Designing a minibinder against a NucA/NucB deoxyribonuclease domain

An exposed strand edge offers backbone hydrogen bonds, but water satisfies those too, so a binder must also fit its side chains to the greasy and charged patches nearby. That was the problem posed by this NucA/NucB deoxyribonuclease domain-containing protein from Micrococcales, where the site combined strands, loops and a helix face. All structures and effects on binding described here were computed rather than measured.

Target sequence: MAREWPSAGRDGGGYWCCRRSRSAAEDVPTVVFSRSRAPGIAKTFDTAVENGAPTRLNRVTGAARDANRRAALRGQSPAPAGQSLDEYPFACSVQGGCGSFVNPVPVGEQRYQGGVLSSFFQKSGIGPGDPFDVMFGP

Starting binder, 71 residues: MIVIISTSKNERYRIQEENGLLKVYLLDPDPDNSQNIADLKLSGEKKKVEYPSSLSEEVKAVIDLYLKKIA

The binder's first strand initially paired with target T30 and V32, its second strand met target Y112 and S119, and its helix lay against target M135 and P138. Each round mutated the running best and was compared with it. Below, target residues are always labelled as such; all others are the binder's.

Round 1. I2Y with I5Q was expected to reduce affinity sharply. In the first strand, I2 had made backbone hydrogen bonds with target T30, and I5 had rested on target V32. The variant had no reliable docked position, so its contacts could not be read. A bulky ring or a polar amide may have upset the pairing, but their effects were inseparable.

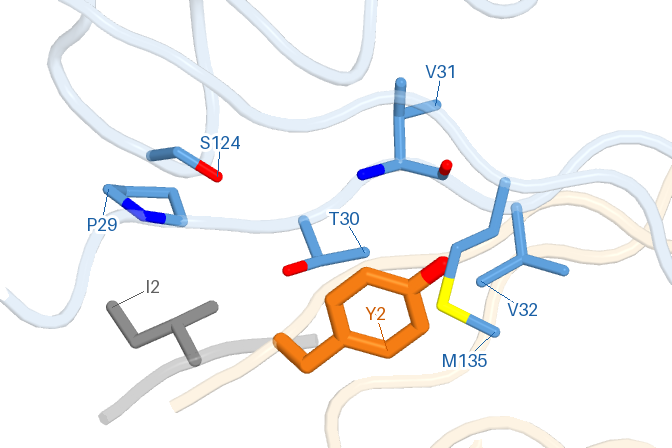
I2Y overlaid on the earlier pose near target P29, T30 and S124, with the old side chain gray, the new one orange and target residues blue. Each close-up shows one of several predicted models, with close polar atoms joined by dashes; some don't hold up in repeat predictions, and the text doesn't count them.

Round 2. I2L with N10D brought a large predicted gain in affinity and became the running best. L2 kept the backbone pairing with target T30 and added packing against target P29 and S124, perhaps because leucine branches farther from the backbone. D10, in the second strand, touched target Y112 as asparagine had. R12 gained a hydrogen bond to the backbone of target G115, while A61 left target P138. Neither mutation could be credited alone.

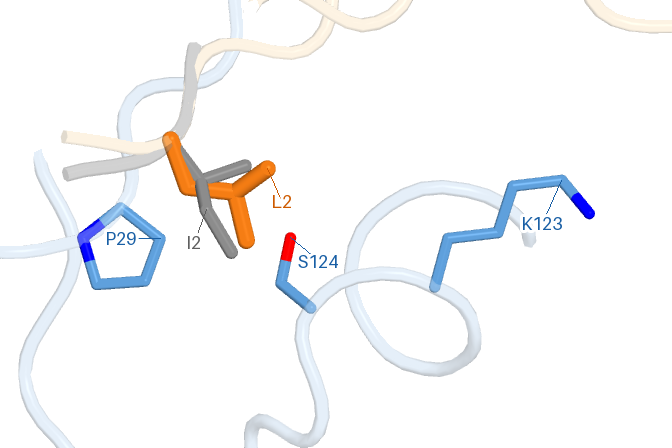
I2L beside target P29, K123 and S124.

Round 3. L2D was expected to weaken binding greatly. Leucine had fitted against target P29 and S124, whereas with aspartate the complex could not be modelled with confidence. Position 2 probably needed a nonpolar group, since a carboxylate is costly to strip of water.

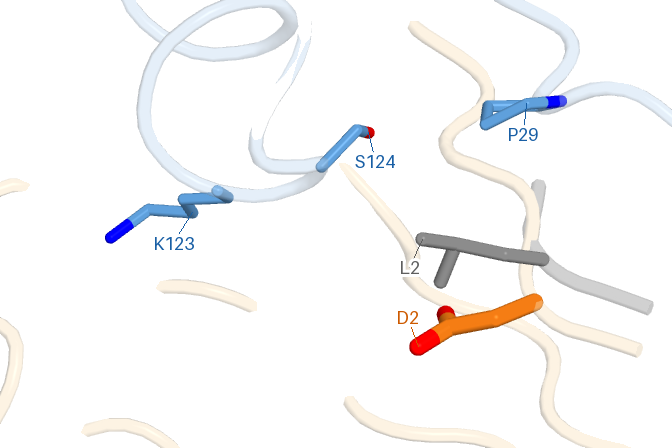
L2D overlaid on the earlier pose near target P29, K123 and S124.

Round 4. S34E with V62T was expected to enhance affinity, and both were carried forward. In a binder loop, S34 had lacked a lasting partner, but the longer, acidic E34 formed a salt bridge with target K123. In the helix, T62 kept valine's contact with target V32 and lost that with target P138. The salt bridge was a plausible cause, though untested alone.

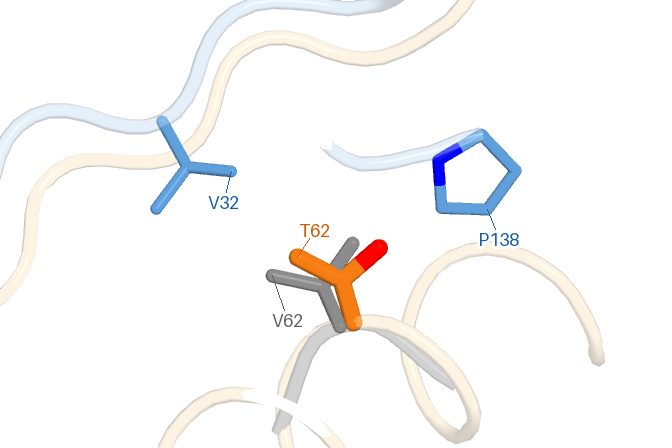
V62T near target V32 and P138, with the old binder overlaid on the new pose.

Round 5. Predicted affinity fell with L65V. From the helix, leucine had packed against target M135, whereas valine only grazed target M135, F136 and P138. The shorter side chain probably lacked the reach to cover the methionine.

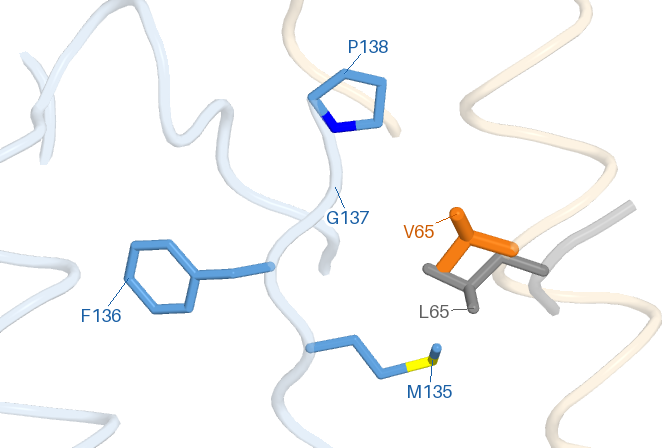
L65V beside target M135, F136 and P138.

Round 6. K69L left predicted affinity essentially unchanged and was not kept. Both side chains lay against target M135 from the helix, although T62 lost its contact with target V32 in the variant. Lysine's hydrocarbon stem apparently served about as well as leucine.

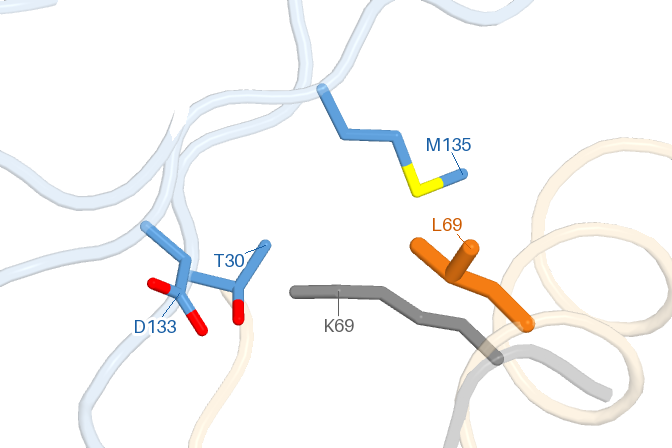
K69L near target T30, D133 and M135.

Round 7. R12Y with E58F was expected to reduce affinity severely. From the second strand, R12 had packed on target W5 and V116 and hydrogen-bonded to the backbone of target G115; tyrosine only brushed that helix. F58, in the binder's helix, settled on target P138, which glutamate had hardly reached. Elsewhere, S8 lost a backbone hydrogen bond to target S34, and D10 left target Y112. Either mutation could have been responsible.

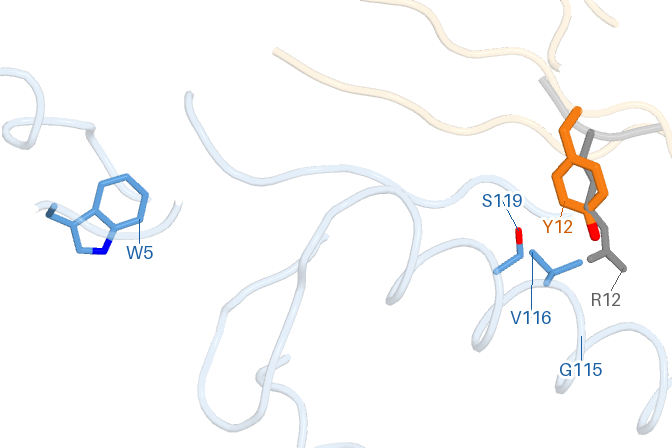
R12Y near target W5, G115, V116 and S119.

Round 8. E58F alone also produced a large drop in predicted affinity. The ring packed against target S34 and P138, both only grazed by glutamate, and R12 added packing on target G115. These added contacts did not explain the loss. E58F was evidently sufficient for it, which left the effect of R12Y unresolved.

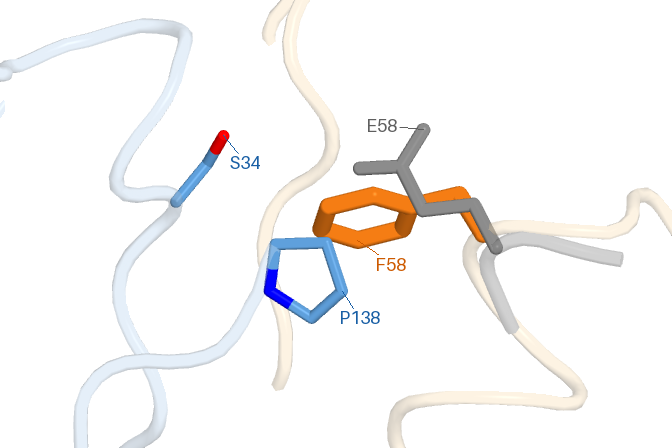
E58F beside target S34 and P138.

Round 9. T7D made little difference to expected affinity and was set aside. Either residue at this first-strand position only skimmed target S34, R37 and Y112, and the variant lost the S8 backbone bond to target S34. Aspartate formed no salt bridge with the nearby arginine.

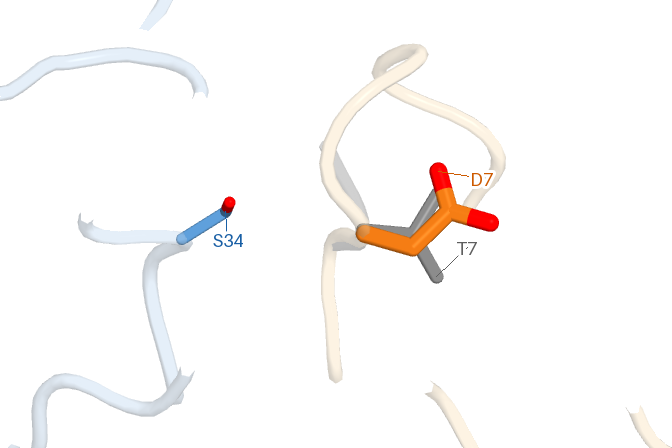
T7D beside target S34.

Round 10. With P29D, predicted affinity held about level, and the running best stood. This loop proline had rested on target R3 and W5, whereas aspartate made only glancing contact with target K123. Neighbouring D28 gained a backbone hydrogen bond to that lysine, possibly offsetting the lost packing.

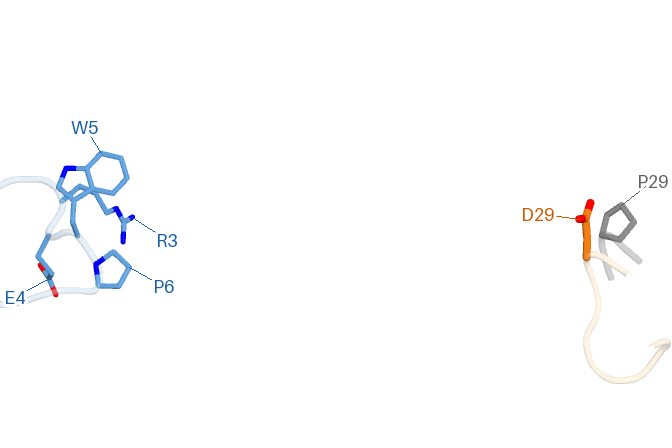
P29D near target R3, E4, W5 and P6.

Round 11. R12Q was expected to be roughly neutral for affinity and was not retained. Glutamine replaced arginine's contacts with target W5, G115 and V116 with a hydrogen bond to target S119. D10 gained a salt bridge with target R37, while it and S6 lost their contacts with target Y112. A flexible polar side chain seemed adequate here, even without a charge.

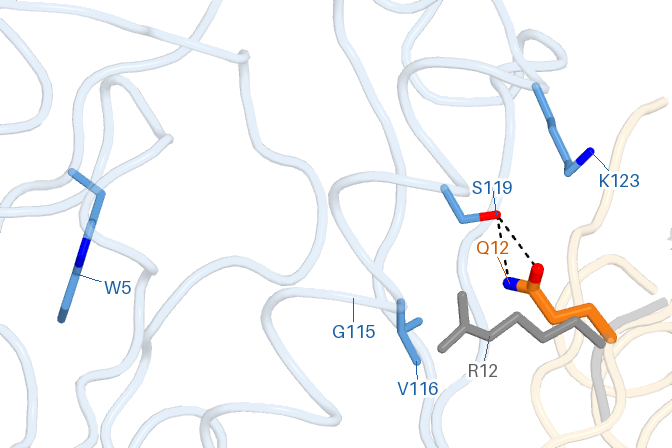
R12Q near target W5, G115, V116 and S119.

Round 12. A steep loss of affinity was predicted for I5R. Isoleucine had covered target V32, and with arginine no dependable binding arrangement emerged. Together with the I5Q-containing variant of round 1, this suggested that polar side chains suited this nonpolar contact poorly.

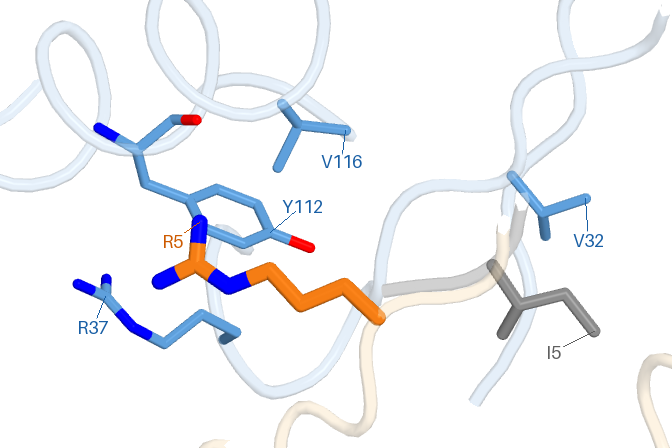
I5R overlaid on the earlier pose near target V32, R37, Y112 and V116.

Round 13. S6G was expected to enhance affinity and became the running best. In the first strand, serine had paired with target V32, hydrogen-bonded to target Y112 and packed on target Y112 and V116. Glycine kept the pairing, extended it to target S34, and bonded to target Y112 through its backbone. Removing the side chain probably let the strands come closer. I4 also gained packing on target K123, and D10 traded target Y112 for a salt bridge with target R37, while L2 left target P29 and S8 lost its bond to target S34.

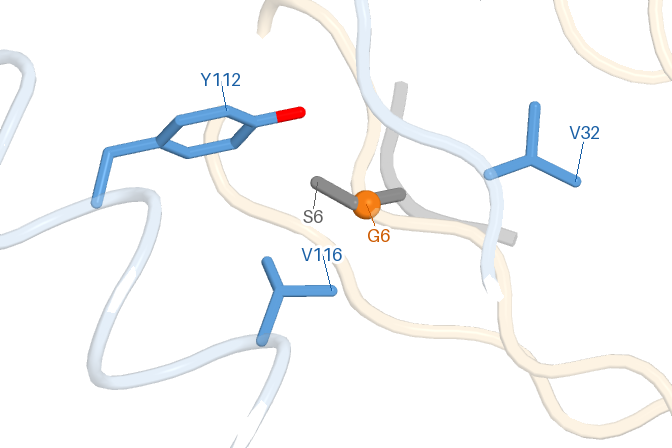
S6G near target V32, Y112 and V116.

Round 14. E11K with Y51K lowered predicted affinity. Neither position, in the second strand and a loop respectively, touched the target consistently before or after, so the contacts offered no explanation. Added positive charge or a disturbed binder fold might have contributed.

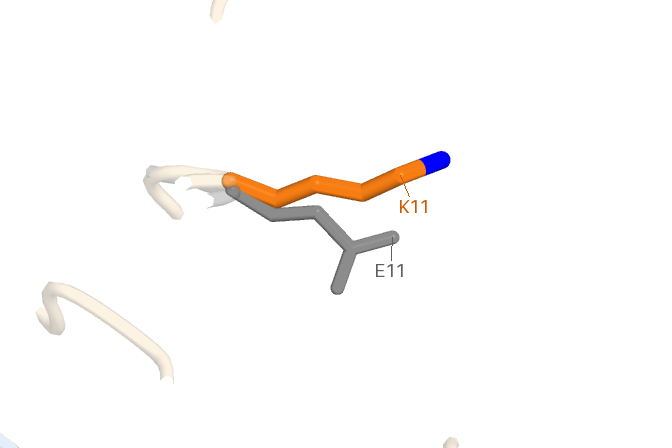
E11K, with no target residue close enough to be drawn.

Round 15. K60R had no clear effect on expected affinity and was dropped. Neither residue at this helix position held any contact with the target, and the swap preserved the charge.

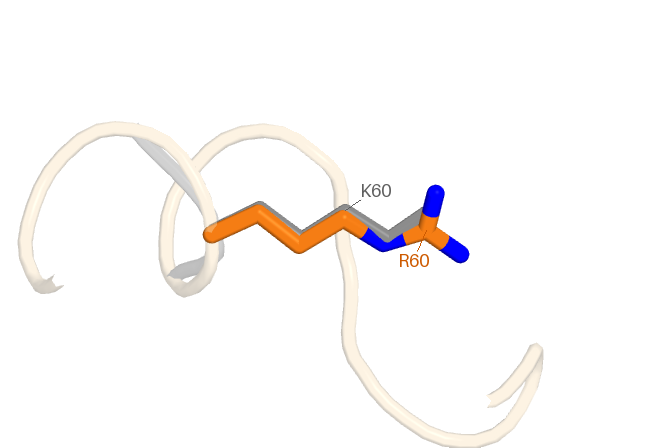
K60R, with no target residue near enough to show.

Round 16. Modelled affinity stayed about the same with R14M, which was not adopted. From the second strand, arginine had packed against target K123, placing like charges close together. Methionine kept the packing without the charge, suggesting that any repulsion had been minor.

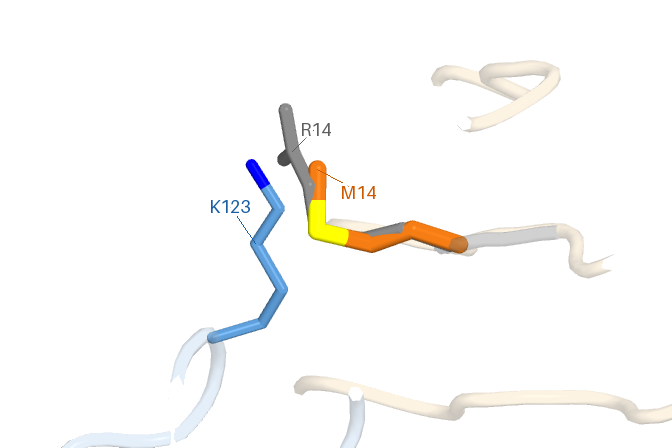
R14M beside target K123.

Round 17. E58Y with A61G was expected to reduce affinity greatly. Tyrosine packed on target S34 and P138, as phenylalanine had, while glycine gave up alanine's faint contact with target P138. L2 regained target P29, but G6 lost its pairing with target S34, R14 left target K123, and K69 left target M135. A ring at position 58 may have shifted the binder, though glycine could also have loosened the helix.

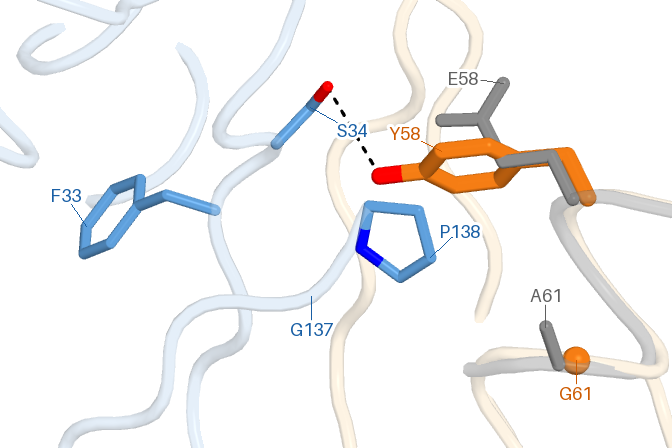
E58Y and A61G near target F33, S34, G137 and P138.

Round 18. E11K with R14M left expected affinity much as it was and was not kept. K11 again had no stable partner, and M14 packed on target K123 as arginine had. Since R14M alone had been neutral, E11K seemed tolerated. That pointed to Y51K as the likelier cause in round 14, although it was never tested alone.

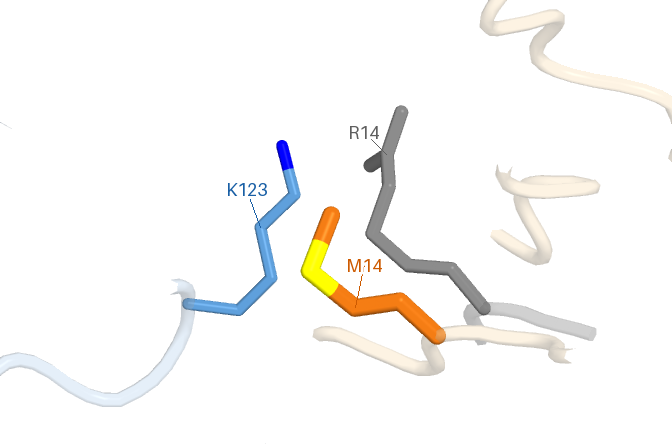
R14M beside target K123, in the variant that also carried E11K.

The best design overall was that of round 13, carrying I2L, S6G, N10D, S34E and V62T. Its interface was modelled with confidence, and it was expected to bind far more strongly than the starting binder.

Final sequence: MLVIIGTSKDERYRIQEENGLLKVYLLDPDPDNEQNIADLKLSGEKKKVEYPSSLSEEVKATIDLYLKKIA

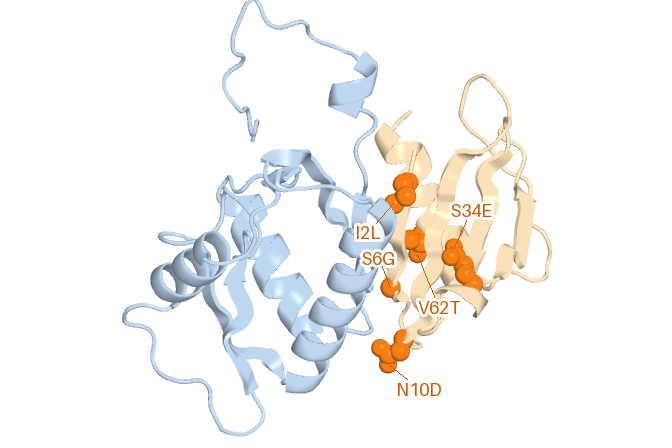
The final complex, with the target pale blue, the binder pale orange and side chains that differ from the start shown as orange spheres.

The predictions favored a binder strand paired with target T30, V32 and S34. Along it they favored leucine at position 2 near target S124, nonpolar I4 and I5 against target F120 and V32 respectively, and glycine at position 6 beside target Y112. Acidic D10 and E34 met target R37 and K123, although each arrived with another mutation. Position 12 accepted arginine or glutamine against the target helix. Target M135 was covered by L65, Y66 and K69, the last also forming a salt bridge with target D133.

The predictions disfavored aspartate at position 2, polar or charged replacements at position 5, a shorter side chain at position 65 and aromatic rings at position 58, where extra contact accompanied weaker predicted binding.